Client: This site on a DUF6916 domain-containing protein from Alphaproteobacteria mixes greasy side chains with charged groups and exposed backbone. How can a nanobody cover the former while replacing the water around the latter?

The target: MLLLKPEDFEAWVGKQVRVATIPHAVEVTLVEVKRANYVHDLRDPFSLFFESPLGVSLIDGNYEFDCGKGGPHVIAITQLKPQGDRRVYQAVFN

The starting nanobody: QVQLQESGGGLVQAGGSLRLSCAASGSDSRITVYGWYRQAPGKQREFVAISVDGYTNHAGSVKGRFTISRDNAKNTVYLQMNSLEPEDTAVYYCNVGRKLRNYWGQGTQVTVSA

Predicted starting complex, target first:
Amino acid sequence: MLLLKPEDFEAWVGKQVRVATIPHAVEVTLVEVKRANYVHDLRDPFSLFFESPLGVSLIDGNYEFDCGKGGPHVIAITQLKPQGDRRVYQAVFN
Amino acid sequence: QVQLQESGGGLVQAGGSLRLSCAASGSDSRITVYGWYRQAPGKQREFVAISVDGYTNHAGSVKGRFTISRDNAKNTVYLQMNSLEPEDTAVYYCNVGRKLRNYWGQGTQVTVSA
Repeated sequence: MLLLKPEDFEAWVGKQVRVATIPHAVEVTLVEVKRANYVHDLRDPFSLFFESPLGVSLIDGNYEFDCGKGGPHVIAITQLKPQGDRRVYQAVFN
Repeated sequence: QVQLQESGGGLVQAGGSLRLSCAASGSDSRITVYGWYRQAPGKQREFVAISVDGYTNHAGSVKGRFTISRDNAKNTVYLQMNSLEPEDTAVYYCNVGRKLRNYWGQGTQVTVSA
């Protein structure tokens, strides 16, 4: 079973990431890899935060993201409250 | 089109267990991505767990207590929920990824009493 780690995503911070969707793929930006302040089982818990312009919207669910070592990966996201003119998404890993 | 039917919700005392099921139908090929989300009253929907060929992942608040599993022959995903707490009270939704689309069930209520 593949264990995704925060180190696997660090090189993509600040870069546009293709997300497979229909009818066409969309692009979001990976803006942060945020590690938790406590140690857990096999990996440190972490979150990925993505942003998009308001004209791009990913509803909650799972999508194939072309980022991270060994990608693309199917990642589950939740859309958070927008920040100004950007939509924000979080993926939580534990 | 994929159709999803959740079952297994209900009322349980804190410390108890429930097993949720979600059967998928209407797909001619194998489903490889299953997930669970939940939404408590007055709160934003949140991720609970995902099962993909090759890995699983859980939200931090449920890791160690909830386990996602699947039966590929039945196109069914499960969520074993142990050590339930009142904070786990929510409508639980199963989710399936297929051919770049997300499909959602109608939800099943889980209520955990103190």

Consultant: Its CDR loops and framework both meet the target's strands and neighbouring loops. All structures and binding effects here are computed, not measured. Numbering is sequential along each chain, with no antibody scheme. Every substitution is in the binder, and each round is compared with the template, the best design so far.

Client: What comes of Asn57 to Leu with Gly97 to Lys?

Consultant: It ranks far worse, with no reliable pose. Asn57 in CDR2 hydrogen-bonds to target Arg43 and the backbone of Val92 and Asn94, which leucine's side chain cannot do. A bulky lysine near target Asn62 could also be responsible.

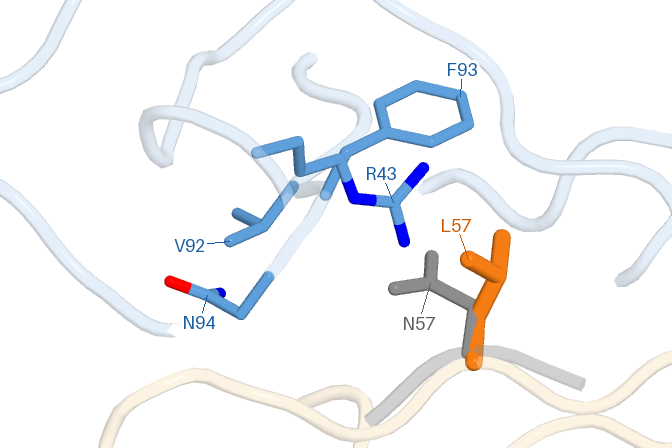
Asn57 to Leu, overlaid on the template's pose near target Arg43, Val92 and Asn94, with the old side chain gray, the new orange and target residues blue. In every panel, a dashed line is a polar contact in that particular model; the discussion ignores those that don't recur across predictions.

Client: And Tyr55 to Phe with Ala59 to Lys?

Consultant: Predicted affinity is far lower, and the placement is uncertain. Tyr55 in CDR2 rests against target Leu2 and Leu4 and hydrogen-bonds to the Val74 backbone, so its hydroxyl may matter. Ala59 only grazes target Asn94.

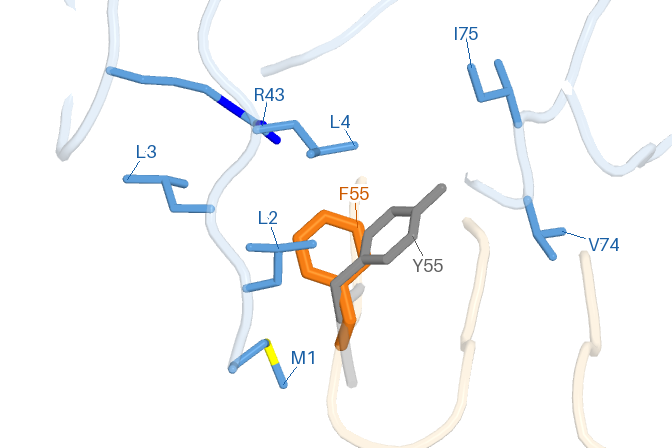
Tyr55 to Phe, overlaid on the template's pose near target Leu2, Leu4 and Val74.

Client: What about Val33 to Ala and Asn102 to Leu?

Consultant: The pair ranks far worse and yields no trustworthy pose. Alanine offers less to cover target Asn62 and Val74 from CDR1, while leucine in CDR3 lacks the amide that bonds to Asn62. Either loss could count.

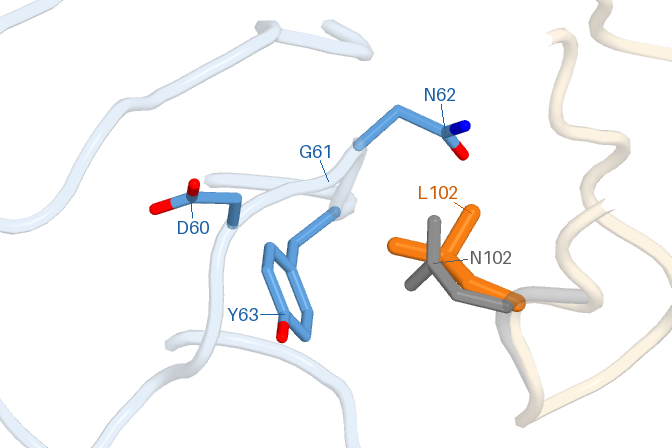
Asn102 to Leu, overlaid on the template's pose near target Gly61 and Asn62.

Client: Suppose Tyr55 to Phe comes with Leu100 to Trp?

Consultant: Far worse in rank, with no dependable pose. Tryptophan may crowd target Ala20 and Ile22, where CDR3's Leu100 sits, but two setbacks sharing Phe55 cast suspicion on the missing hydroxyl.

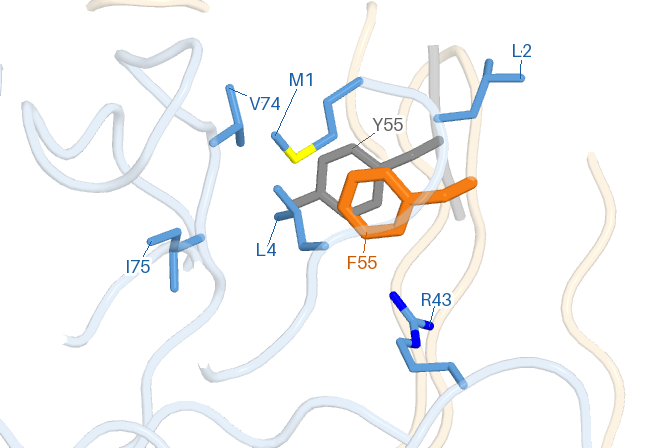
Tyr55 to Phe near target Leu2, Leu4 and Val74.

Client: How do Leu100 to Gly and Arg101 to Lys fare?

Consultant: They rank worse. Close packing against target Ala20 and Ile22 fades to glancing contact, and binder Asn95 loses its hydrogen bond to target Asn62. CDR3 probably needs some bulk here.

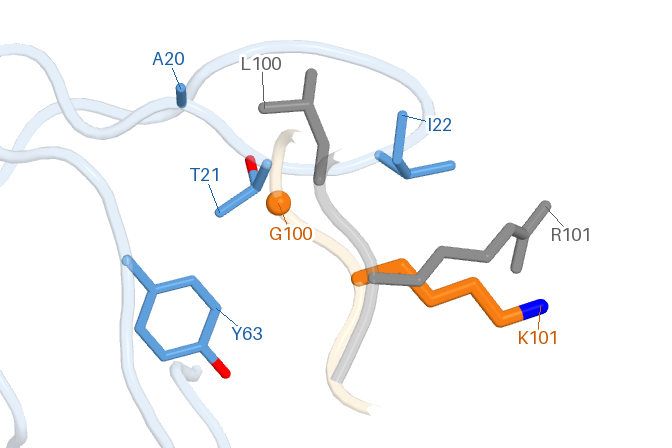
Leu100 to Gly and Arg101 to Lys near target Ala20, Thr21 and Ile22.

Client: And Gly97 to Leu with Lys99 to Arg?

Consultant: Predicted affinity is higher, and both enter the template. In CDR3, Leu97 lies against target Asn62 and Val74, plausibly filling space that glycine leaves empty; Arg99 only brushes target Ile22. Binder Tyr37 gains a hydrogen bond to the Asn62 side chain as binder Asn102 loses one.

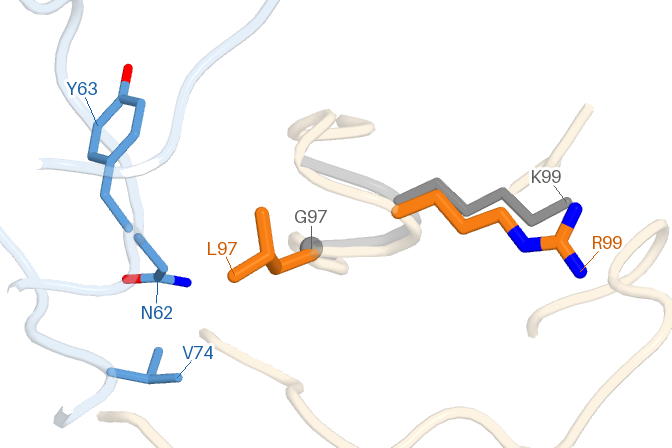
Gly97 to Leu and Lys99 to Arg near target Asn62, Tyr63 and Val74.

Client: What follows from Gly54 to Ser and Asn102 to Gly?

Consultant: That design ranks far worse and cannot be placed reliably. Gly54 in CDR2 only skims target Met1, whereas Asn102 touches target Gly61 and bonds to the Asn62 backbone, making its removal the likelier cause.

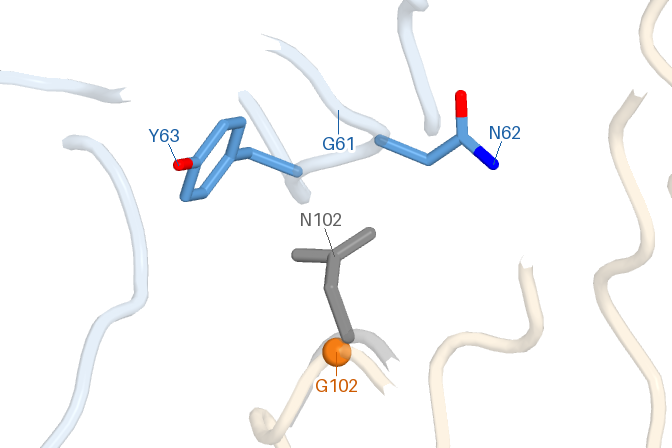
Asn102 to Gly near target Gly61, Asn62 and Tyr63.

Client: Thr56 to Glu with Leu100 to Phe?

Consultant: The rank is about the same, so the template stays. Phe100 covers target Ala20 and Ile22, as leucine does, and adds Thr21. Glu56 in CDR2 barely reaches target Arg43, forming no salt bridge, and binder Asn57 loses its bond to that arginine.

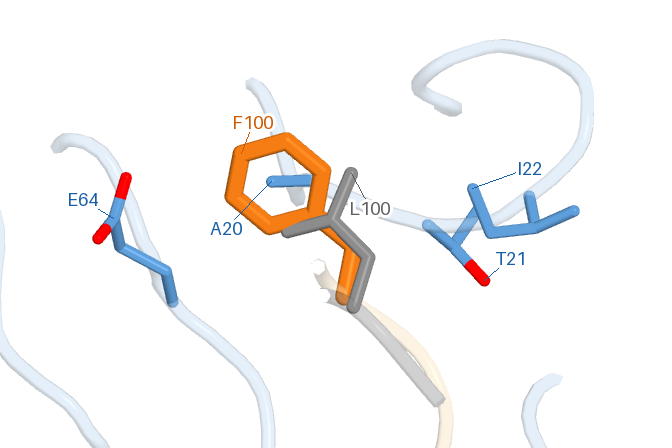
Leu100 to Phe near target Ala20, Thr21 and Ile22.

Client: How about Thr56 to Ile and His58 to Tyr?

Consultant: This ranks better and becomes the template. Position 56 trades a faint contact with target Arg43 for one with Met1, and position 58 in CDR2 keeps its backbone bond to target Asn94. These contacts hardly explain the gain.

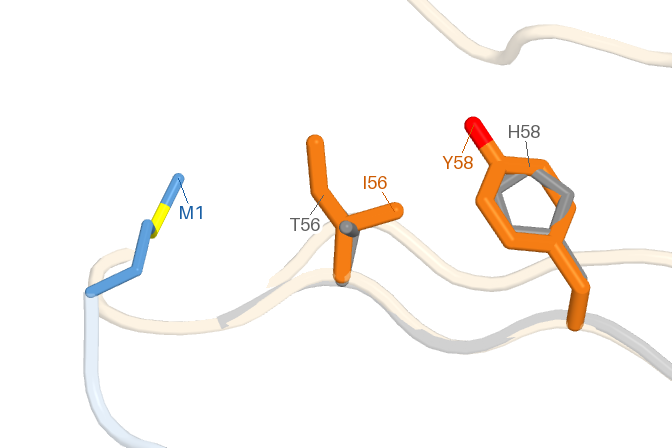
Thr56 to Ile and His58 to Tyr, with target Met1.

Client: And Tyr58 to Leu with Arg101 to Leu?

Consultant: Predicted affinity is lower. Position 58 still bonds to target Asn94, position 101 still touches target Ile22, and binder Arg45 gains a salt bridge to target Asp60, so the cause is unclear.

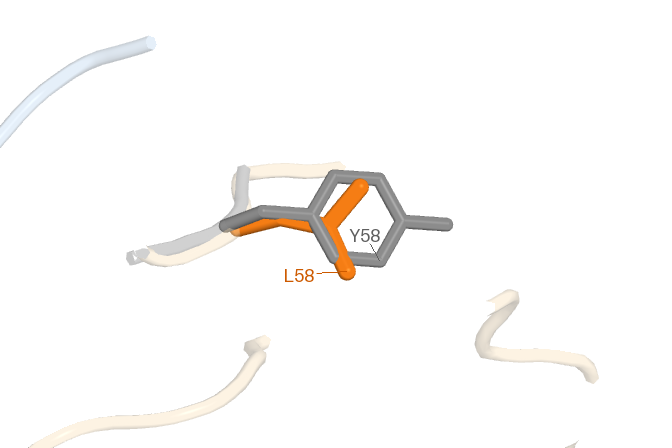
Tyr58 to Leu, with no target residue close enough to draw.

Client: What do Asn57 to Asp and Leu97 to Ser do?

Consultant: They rank far worse. Asp57 forms a salt bridge with target Arg43 but loses the Val92 backbone bond, perhaps because a carboxylate cannot donate hydrogen bonds. Ser97 swaps packing on target Asn62 and Val74 for hydrogen bonds to Asn62. New polar contacts seem not to repay those losses.

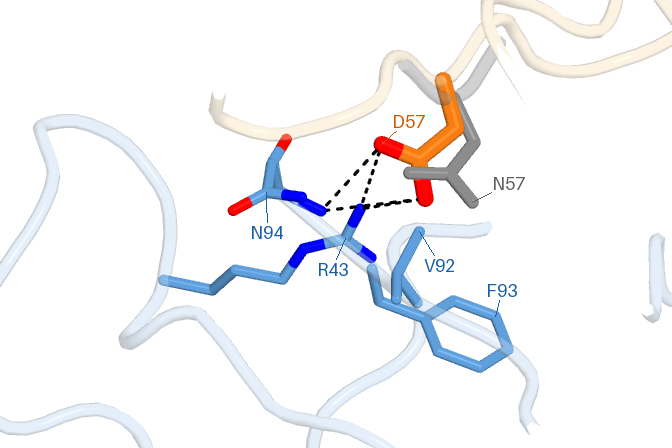
Asn57 to Asp near target Arg43, Val92, Phe93 and Asn94.

Client: Val52 to Thr with Gly54 to Asp?

Consultant: Predicted affinity is higher, and both carry forward. Thr52 in CDR2, shaped like valine, stays against target Val74. Asp54 keeps a backbone-to-backbone bond with target Leu2 and adds packing there, while binder Tyr55 reaches target Phe93. A snugger CDR2 may outweigh binder Lys63 nearing the like-charged target Arg43.

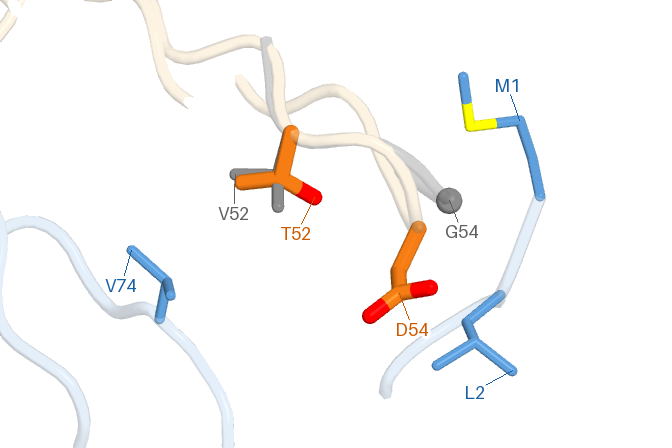
Val52 to Thr and Gly54 to Asp near target Met1, Leu2 and Val74.

Client: And Tyr55 to Trp with Leu97 to Arg?

Consultant: The ranking is far worse, and no convincing pose emerges. Tryptophan may not fit tyrosine's place among target Leu2, Leu4 and Phe93, and arginine brings charge where leucine covers target Val74.

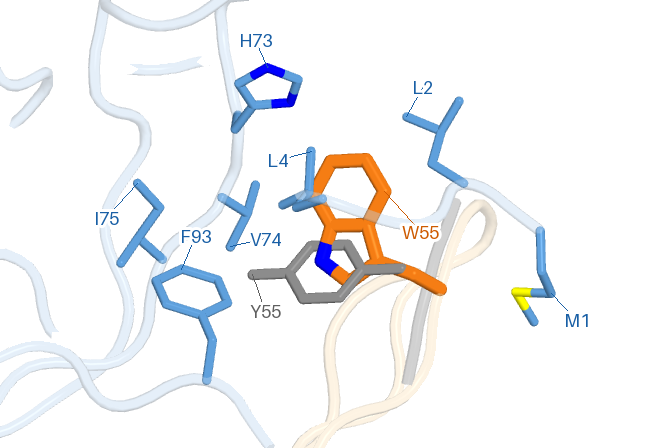
Tyr55 to Trp, overlaid on the template's pose near target Leu2, Leu4, Val74 and Phe93.

Client: What about Leu100 to Val and Asn102 to Phe?

Consultant: Predicted affinity is far lower. Val100 preserves the contacts with target Ala20, Thr21 and Ile22, which points toward Phe102. It abandons the target Asn62 backbone bond to lie against Ile59 and Tyr63, and binder Tyr37 and Trp104 lose contacts too.

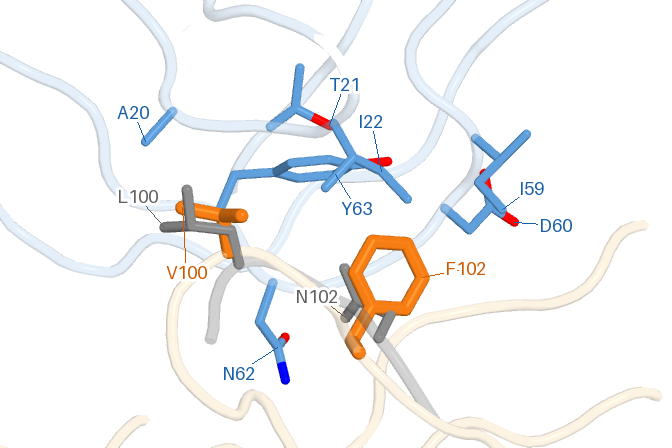
Leu100 to Val and Asn102 to Phe near target Ile22, Ile59, Asn62 and Tyr63.

Client: Asp53 to Ala with Asp54 to Val?

Consultant: It ranks about level, leaving the template unchanged. Position 53 in CDR2 loses only a fleeting touch on target Met1. Val54 keeps both the backbone bond and the packing with target Leu2, suggesting that negative charge is dispensable here.

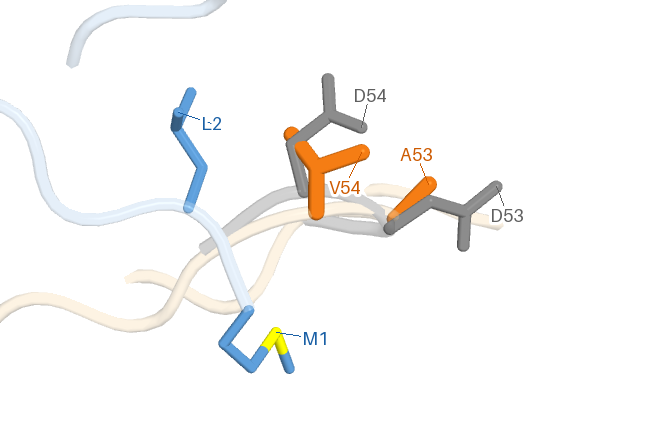
Asp53 to Ala and Asp54 to Val near target Met1 and Leu2.

Client: How do Tyr55 to His and Leu97 to Phe compare?

Consultant: They rank far worse. His55 keeps the bond to the target Val74 backbone but loses Leu2 and Phe93, so hydrogen bonding alone seems insufficient. Phe97 adds contact with target Tyr63, yet binder Val33 and Thr52 lose packing, possibly through crowding.

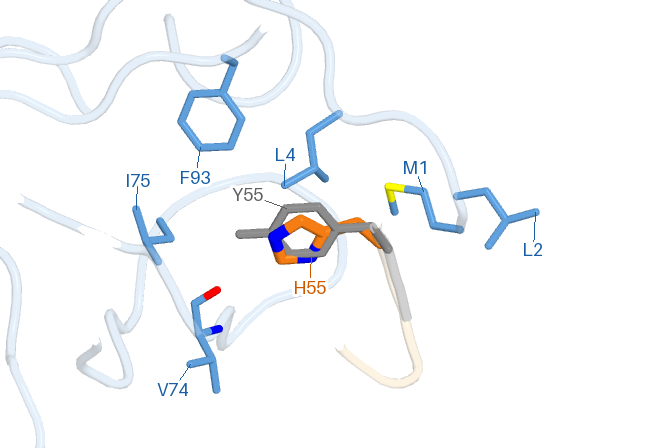
Tyr55 to His near target Leu2, Leu4, Val74 and Phe93.

Client: And Thr52 to Arg with Tyr58 to Arg?

Consultant: Predicted affinity is far lower. Arg52 adds a bond to the target Val74 backbone, but Arg58 loses the target Asn94 bond and sits near target Arg43, where repulsion is likely. Binder Asp54 also loses its backbone bond to target Leu2.

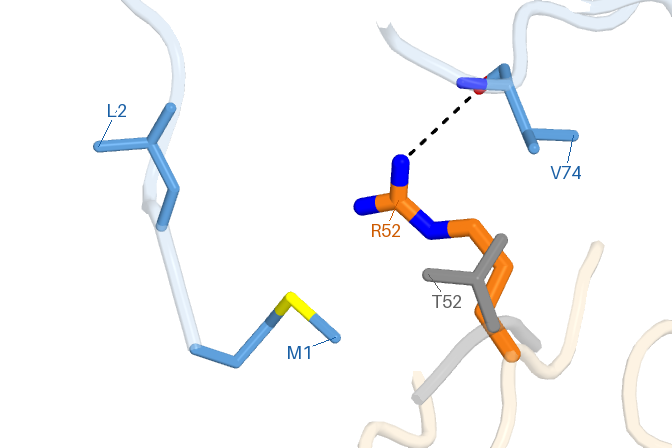
Thr52 to Arg near target Met1, Leu2 and Val74.

Client: Which design comes out best overall?

Consultant: The one carrying Val52 to Thr, Gly54 to Asp, Thr56 to Ile, His58 to Tyr, Gly97 to Leu and Lys99 to Arg. It ranks far better than the start, with a confidently predicted interface.

Its sequence: QVQLQESGGGLVQAGGSLRLSCAASGSDSRITVYGWYRQAPGKQREFVAISTDDYINYAGSVKGRFTISRDNAKNTVYLQMNSLEPEDTAVYYCNVLRRLRNYWGQGTQVTVSA

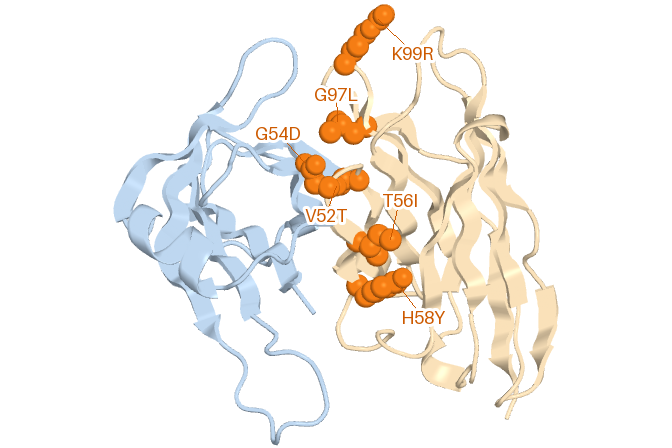
The whole final complex, with the target pale blue, the binder pale orange and side chains that differ from the start as orange spheres.

Client: So what does this target want from a binder?

Consultant: Substitutions come in pairs, so individual roles are inferred. The predictions favor three polar anchors that bond to target backbone: binder Tyr55 at Val74, with its ring against Leu2, Leu4 and Phe93; Asn57 at Val92 and Asn94; and Asn102 at Asn62. Binder positions 54 and 58 add bonds through their own backbone, with Ile56 and Tyr58 a favored pair, and framework Tyr37, Phe47 and Trp104 extend the interface.

They also favor leucine at binder position 97 over target Asn62 and Val74, a compact side chain at 52, and leucine or phenylalanine at 100 against target Ala20 and Ile22. They weigh against replacing the anchors, stripping position 100 to glycine, putting charge at 97 or adding positive charge near target Arg43.